Editing an antibody Fv against a Rheinheimera STAS domain protein

The starting design was an antibody Fv that sat on a mostly helical face of a STAS domain-containing protein from Rheinheimera. Its heavy chain (HC) covered two target loops and the helix ends nearby, while its light chain (LC) lay across the helices. All structures and outcomes here were predicted by computer, and none was measured.

Target: MSVQITPKADFLVVEFGHDLTIFTVRDCYEALKKLTSMTMEKVILDLSAVNDFDSSGVQLVLWVMQHHKDKNFTLTHSENPAVSRVFQLYSLDFTSDAAAI

Starting design: VH: QVQLVQSGAEVKKPGASVKVSCKASGYTFTDYYISWVRQAPGQGLEWMGVIRTSRSLYYAQKLQGRVTMTTDTSTSTAYMELRSLRSDDTAVYYCARFDDQYADVWGQGTTVTVSS VL: DIQMTQSPSSLSASVGDRVTITCRASEDLFILVSWYQQKPGKAPKLLIYATDNLQTGVPSRFSGSGSGTDFTLTISSLQPEDFATYYCQQIWGSVTFGQGTKLEIK

Structure prediction before any mutation:
Amino acid sequence: MSVQITPKADFLVVEFGHDLTIFTVRDCYEALKKLTSMTMEKVILDLSAVNDFDSSGVQLVLWVMQHHKDKNFTLTHSENPAVSRVFQLYSLDFTSDAAAI
Amino acid sequence: QVQLVQSGAEVKKPGASVKVSCKASGYTFTDYYISWVRQAPGQGLEWMGVIRTSRSLYYAQKLQGRVTMTTDTSTSTAYMELRSLRSDDTAVYYCARFDDQYADVWGQGTTVTVSS
Amino acid sequence: DIQMTQSPSSLSASVGDRVTITCRASEDLFILVSWYQQKPGKAPKLLIYATDNLQTGVPSRFSGSGSGTDFTLTISSLQPEDFATYYCQQIWGSVTFGQGTKLEIK
Repeated sequence: MSVQITPKADFLVVEFGHDLTIFTVRDCYEALKKLTSMTMEKVILDLSAVNDFDSSGVQLVLWVMQHHKDKNFTLTHSENPAVSRVFQLYSLDFTSDAAAI
Repeated sequence: QVQLVQSGAEVKKPGASVKVSCKASGYTFTDYYISWVRQAPGQGLEWMGVIRTSRSLYYAQKLQGRVTMTTDTSTSTAYMELRSLRSDDTAVYYCARFDDQYADVWGQGTTVTVSS
Repeated sequence: DIQMTQSPSSLSASVGDRVTITCRASEDLFILVSWYQQKPGKAPKLLIYATDNLQTGVPSRFSGSGSGTDFTLTISSLQPEDFATYYCQQIWGSVTFGQGTKLEIK
């Protein structure tokens, strides 16, 4: 399972699977297009389960935030070592729980 | 210190298959991707696919059905097999180590010539 | 798949010139671009990764920039050893190289 979107009372949780890489990013991309039809404004992007992450993953995360400007995104667990190492290579910092767009 | 050494030049007939090897040394083989890139004479670089393990691989759409990429972790060797060869498969075939999706170390190249 | 279109396809310049090579992506998906140099008979060599990061051992006269769909490689003061073909590369679910730019030094 590449990504799961779970509605909560007043926000959406986007849980990424174990791999967010060149091998999985297309499946994630197609699944995340469903956000267009969802009306909730608040969205949590949860990276806690990610064990394998590369530059395709970085590009997907940036794309989903840019493509859905009608939503307020919060990245959680960006300090996850598998993820933070790659973000640092691209000089990206999400540790303040704010999008670095 | 980090090296990728490829197998030697091959001459093949149309319809045959070719299998190129790429032996890695100087790093932990399973920590990095190996990508395969080819270059026809006088042409640009064409990506063929990328592999890390037998379950972590992705082929270029143009080559789906004709290409198989594998690894042998016990020998730190990657393989690329191209089947049903045509004359326009004549090229230099490179393997490259990908450090987060960019190719920081390249093999020396393997010339494959497809002619009757 | 995202196509990368390089321009110009070839150019001639003098030692000391500033040279700019561009690469345009077919879609704006927050593409990160890498640049490679290839000399005749040799494997490509990585110059720039993730749009603007200089690879270790690459001279500082090389730089990268860009965002969205437009990306550039700049050589601030061209040297004789910079005669080569240059390729951009993107990674978004697949890998695509630009067609290449042949740089000839007069």

Binder residues carry an HC or LC label, and numbering runs sequentially along each chain. At the start, HC Y33, V50, S56 and Y58 surrounded target F23, HC R52 formed a salt bridge with target D52, and CDR-H3 met target D54 and S55. LC W92 lay against target Y29, Q59, L60 and W63. Each design was compared with its parent, meaning the best design up to that point.

The first edit was LC G93L in CDR-L3, where the glycine only grazed target I22, V25, R26 and S56. In the modelled complex this enhanced affinity, and the design became the parent. The leucine rested on target V25, R26 and Y29, probably burying helix surface that glycine had left uncovered.

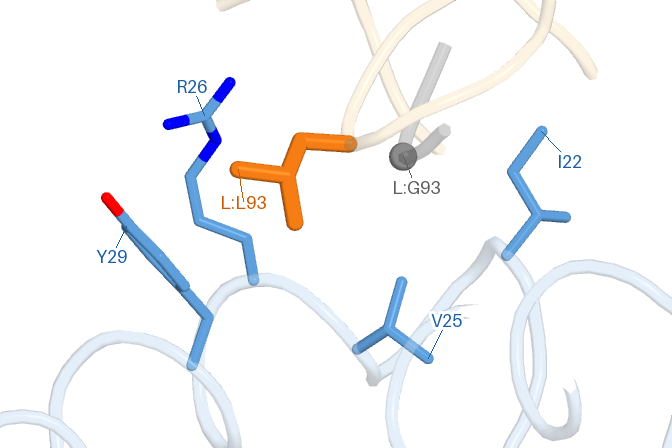
LC G93L near target I22, V25, R26 and Y29, with the old side chain gray, the new one orange and the target residues blue. The close-ups each come from a single predicted structure, whose polar contacts are dashed; the text goes by what most predictions agree on, which may be fewer bonds.

HC D100E lengthened a CDR-H3 aspartate that hydrogen-bonded to target S55. Predicted affinity was similar to the parent's, and the edit was not kept. The glutamate made a backbone hydrogen bond with target S55 and a salt bridge with target R85, but HC Y58 lost its hydrogen bond to target R26. The gains and losses may have cancelled.

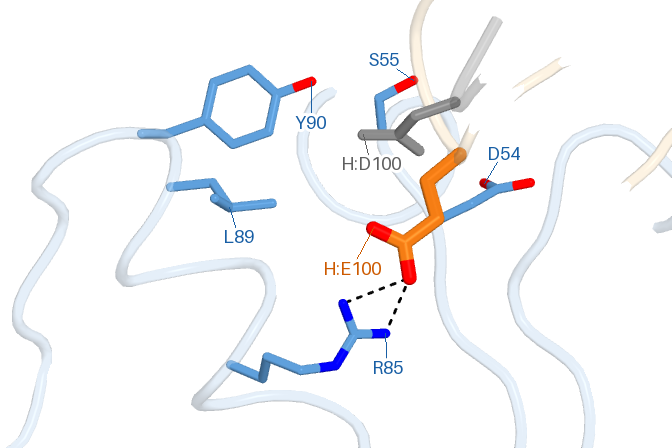
HC D100E with target D54, S55 and R85.

Next door, HC Q101T replaced a glutamine that touched target S55 and hydrogen-bonded to target S56. This gave a computed gain in affinity and was carried forward. The threonine settled against target I22 and D54, while HC D100 gained packing and a hydrogen bond to the backbone of target S55. The shorter side chain may have let the loop seat better, even though HC D100 came close to the like charge of target D54.

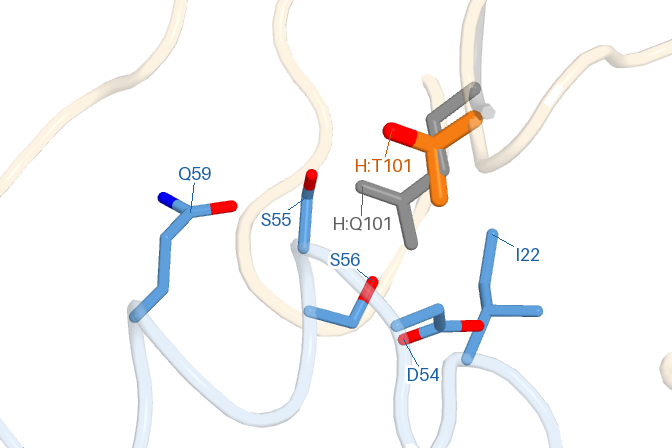
HC Q101T with target I22, D54, S55 and S56.

HC D100E was then tried on this new parent, where the aspartate lay against target D54 and bonded to both the side chain and backbone of target S55. Here it was predicted to reduce affinity. The glutamate again reached target R85 and made a backbone bond with target S55, but gave up the aspartate's close fit. The same edit probably cost more because the aspartate now had more to lose.

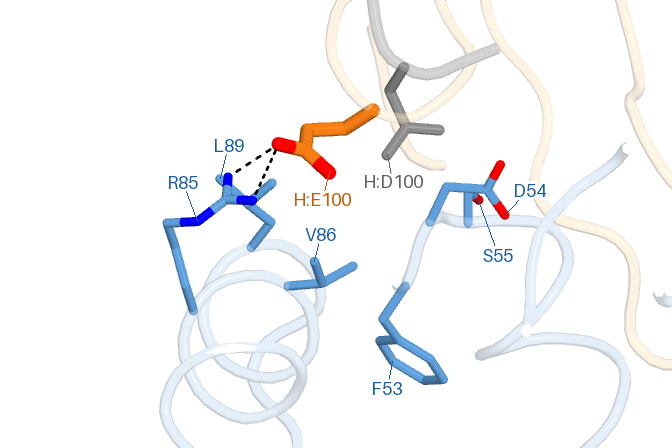
HC D100E with target D54, S55, R85 and L89.

HC T101Y put an aromatic ring where the threonine met target I22 and D54. Modelled affinity was lower than the parent's. The tyrosine touched target S55 instead, suggesting that this spot suited a compact residue better than a long or bulky one.

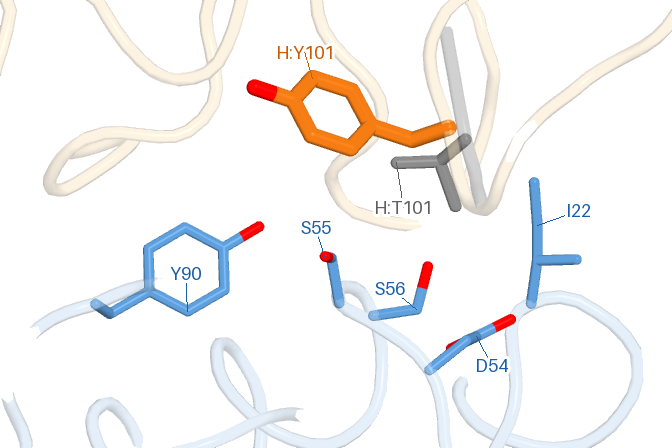
HC T101Y with target I22, D54 and S55.

HC D100P replaced the aspartate that lay on target D54 and bonded to target S55. The result was a predicted loss in affinity. Proline found nonpolar contacts with target V86 and L89, but the hydrogen bonds went. With neither a polar side chain nor a backbone NH, it was probably ill suited to holding a serine.

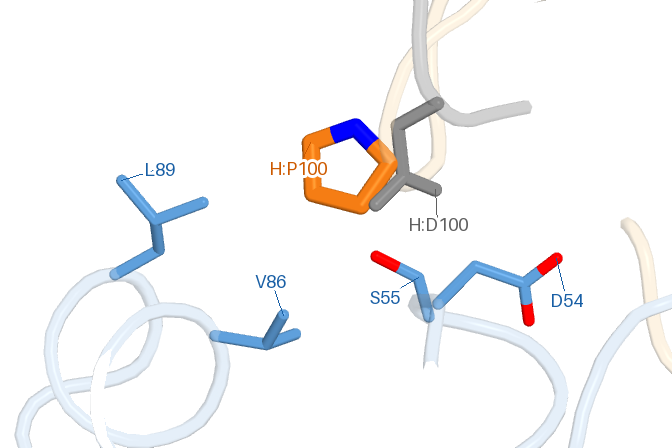
HC D100P with target D54, S55, V86 and L89.

In CDR-L1, LC F30S removed a ring that leaned on target L62. The edit was neutral for predicted affinity, so the parent stayed. Serine still touched target L62, and LC I31 joined it there, perhaps making up for the missing ring.

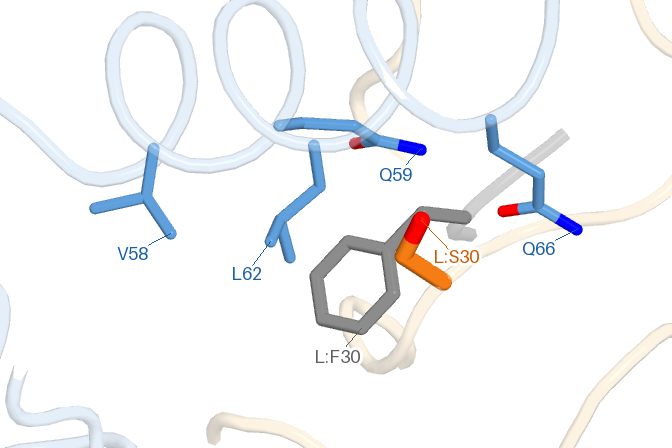
LC F30S with target Q59, L62 and Q66.

The next design was HC F98I/LC L32I. HC F98 in CDR-H3 only brushed target I22, while LC L32 in CDR-L1 contacted target S55, Q59 and Y90. Computed affinity was higher than the parent's, and both edits were kept. HC I98 made no lasting target contact, whereas LC I32 retained the leucine's partners and added target V58. Branching closer to the backbone may have fitted the space between the helices better, though this design alone could not divide the credit.

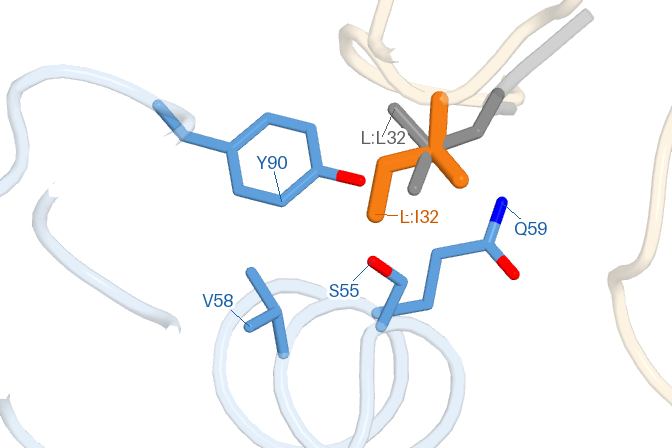
LC L32I with target S55, V58, Q59 and Y90.

HC Y33H/L57I changed a CDR-H1 tyrosine that touched target I22 and F23 and hydrogen-bonded to target D54, along with a CDR-H2 leucine at the fringe of target F23. Essentially no change in affinity was predicted, and neither edit was kept. HC H33 held only target F23, and HC I57 stayed peripheral. Contact with that ring may have been the more useful part of the tyrosine's job.

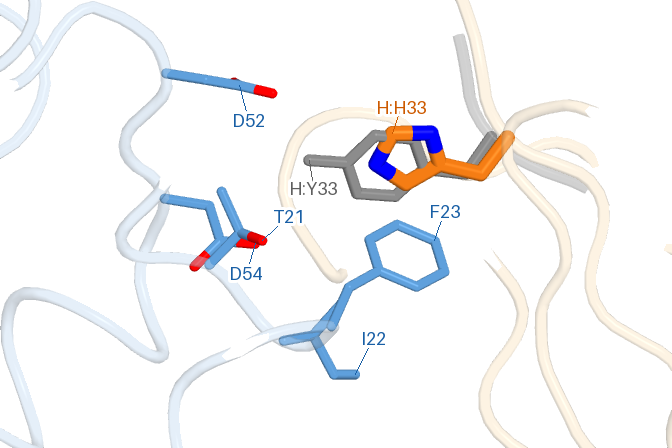
HC Y33H with target I22, F23 and D54.

LC I32L restored leucine where isoleucine met target S55, V58, Q59 and Y90, leaving HC I98 in place. This reduced affinity in the modelled complex. Leucine kept only target Q59, through packing and a backbone hydrogen bond. The reversal isolated LC I32 as a contributor, and since the two residues are isomers, shape was the likely reason.

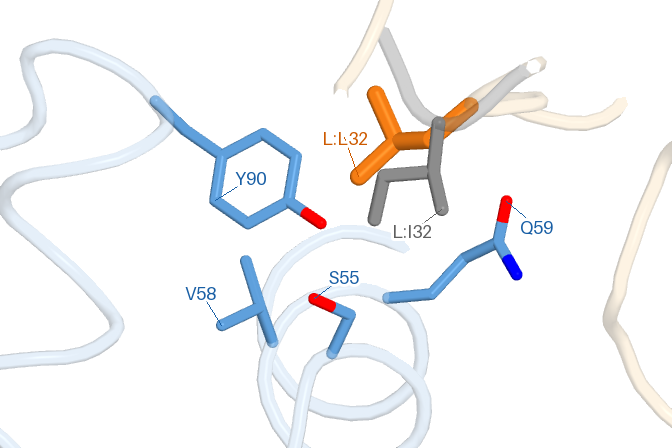
LC I32L with target S55, V58, Q59 and Y90.

HC D100G removed the side chain that lay against target D54 and bonded to target S55. Predicted affinity fell below the parent's. Glycine hardly reached either residue, and HC T101 lost contact with both as well. The aspartate therefore seemed to help hold its neighbour on the target too.

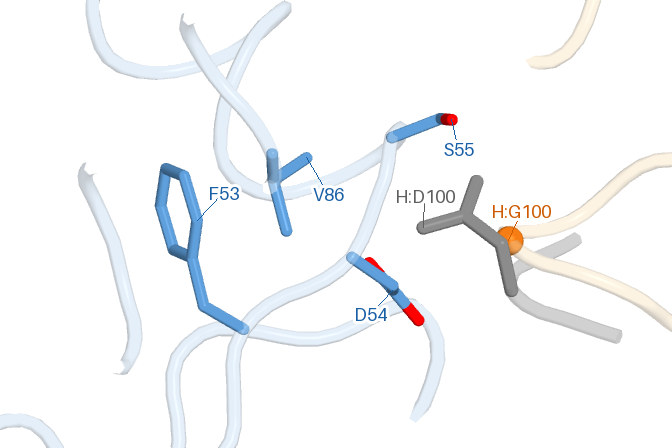
HC D100G with target F53, D54 and S55.

LC I32M put a flexible, unbranched chain in place of the isoleucine on target S55, V58, Q59 and Y90. It came out as a computed loss in affinity. Methionine kept all of these except target S55, so hydrophobicity alone was apparently insufficient. Its flexibility may also have made it costlier to fix in place.

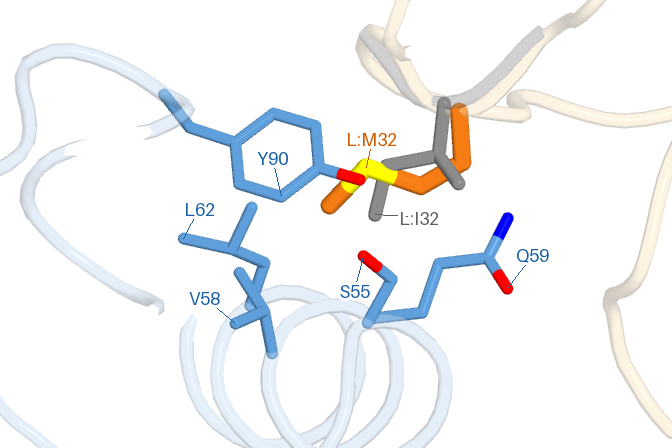
LC I32M with target S55, V58, Q59 and Y90.

HC Y102N replaced a CDR-H3 tyrosine that hydrogen-bonded to target Y90. The prediction was affinity-neutral, and the parent was retained. Asparagine made no persistent target contact, which suggested that the bond had added little, as often happens when water can substitute.

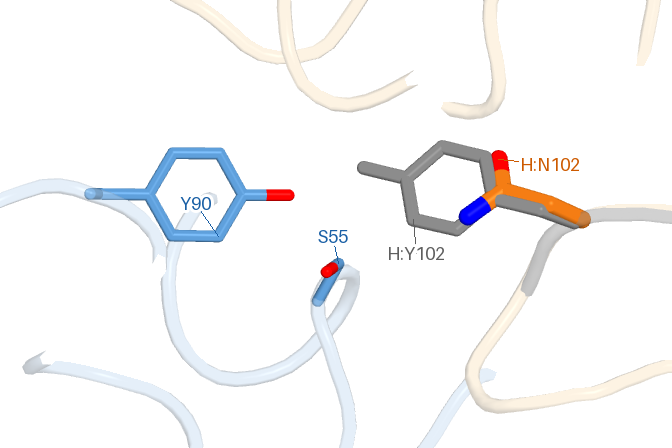
HC Y102N with target S55 and Y90.

LC W92F shrank the CDR-L3 tryptophan that spanned target Y29, Q59, L60 and W63 and bonded through its backbone to target Q59. Expected affinity was lower than the parent's. Phenylalanine touched only target Q59 and W63, and several CDR-L1 contacts shifted. The smaller ring probably could not bridge the two helices.

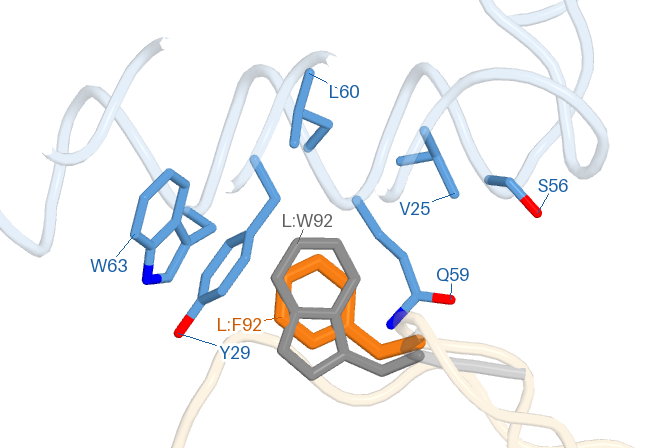
LC W92F with target Y29, Q59, L60 and W63.

LC I32Q introduced a polar amide where isoleucine lay among target S55, V58, Q59 and Y90. A loss in affinity was predicted. Glutamine contacted only target Q59, consistent with a site that preferred a compact nonpolar side chain.

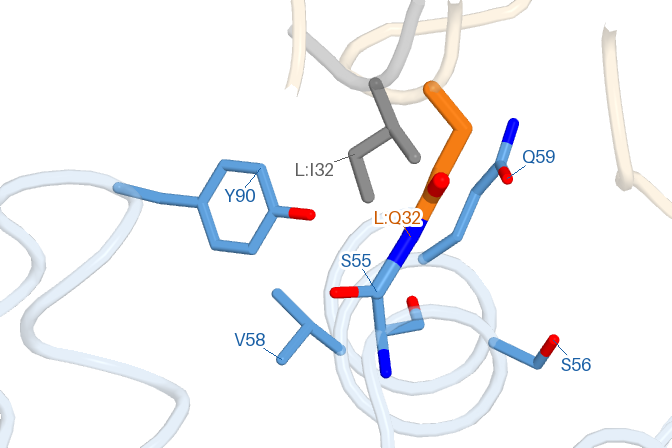
LC I32Q with target S55, V58, Q59 and Y90.

HC R52P/T101Q changed the CDR-H2 arginine that touched target F23 and paired with target D52, together with the threonine on target D54 and S55. In the modelled complex, affinity was greatly reduced. HC P52 kept target F23 but lost the salt bridge, HC Q101 touched target I22 and D54, and HC Y33, S56 and Y58 also lost contacts. Proline may have distorted the loop as well as removing its charge, but glutamine had already fared worse than threonine at HC 101, so neither edit could take all the blame.

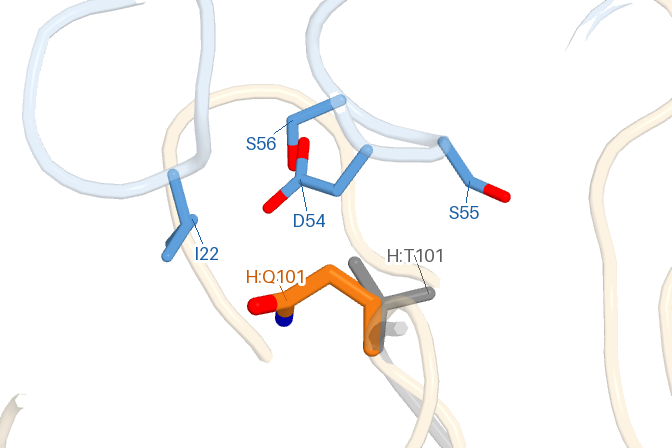
HC T101Q with target I22, D54 and S55.

HC Y33D/LC I31L altered the tyrosine that met target I22, F23 and D54, and a CDR-L1 isoleucine resting on target Y90. Computed affinity was similar to the parent's, and the pair was not kept. HC D33 still touched target F23, LC L31 stayed on target Y90, and HC Y58 picked up target I22 and F23, possibly covering for the lost ring.

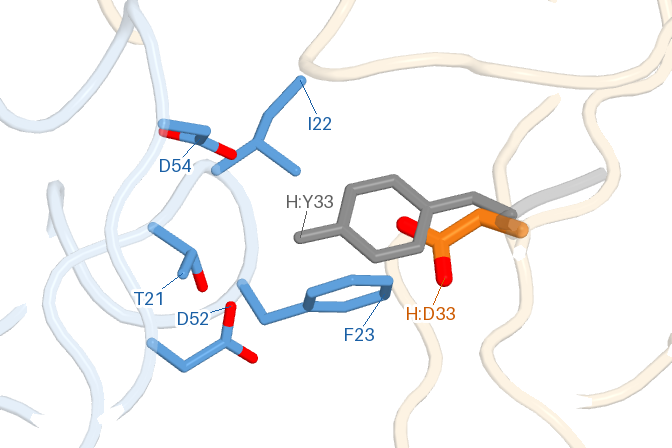
HC Y33D with target I22, F23 and D54.

HC S56G removed a small CDR-H2 side chain that sat against target F23. It brought no appreciable change in predicted affinity and was not adopted. Glycine made only glancing contact with that ring, while HC R55 gained a salt bridge to target D19, which may have offset the loss.

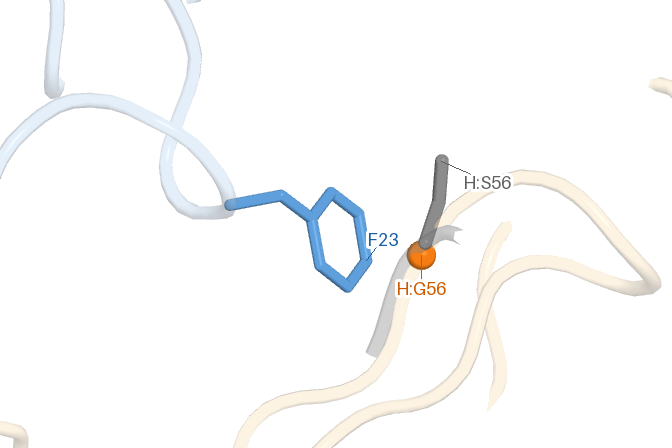
HC S56G with target F23.

The best design overall carried HC F98I/Q101T and LC L32I/G93L. Its predicted binding was far better than the starting design's, and its interface was modelled with confidence.

Final design: VH: QVQLVQSGAEVKKPGASVKVSCKASGYTFTDYYISWVRQAPGQGLEWMGVIRTSRSLYYAQKLQGRVTMTTDTSTSTAYMELRSLRSDDTAVYYCARIDDTYADVWGQGTTVTVSS VL: DIQMTQSPSSLSASVGDRVTITCRASEDLFIIVSWYQQKPGKAPKLLIYATDNLQTGVPSRFSGSGSGTDFTLTISSLQPEDFATYYCQQIWLSVTFGQGTKLEIK

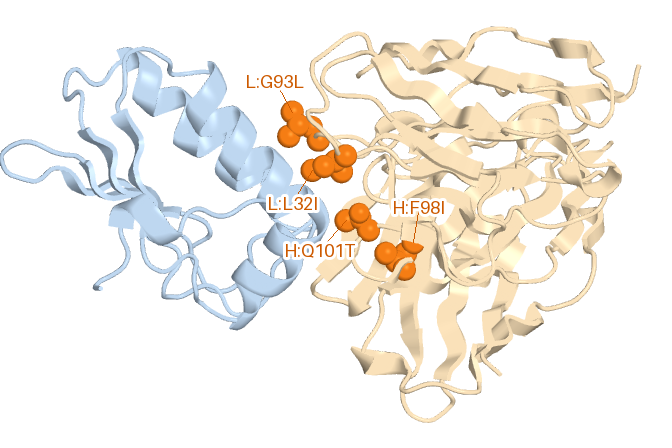
The whole final complex, with the target pale blue, the binder pale orange and the side chains that differ from the start shown as orange spheres.

On this target's helices, the predictions favored well-shaped hydrophobic side chains: isoleucine at LC 32 against target S55, V58, Q59 and Y90, tryptophan at LC 92 reaching from target Y29 to W63, and leucine at LC 93 against target R26 and Y29. Around target D54 and S55 they favored short polar residues, with a hydrogen-bonding aspartate at HC 100 and threonine at HC 101. The salt bridge from HC R52 to target D52 looked worth keeping, although that position, like HC 98, was never edited alone.

HC 33, 56, 57 and 102 and LC 30 and 31 tolerated the replacements tried, without clear benefit. The predictions argued against leucine, methionine or glutamine at LC 32, a smaller ring at LC 92, glutamate, proline or glycine at HC 100, a long or bulky residue at HC 101, and above all proline at HC 52 combined with glutamine at HC 101.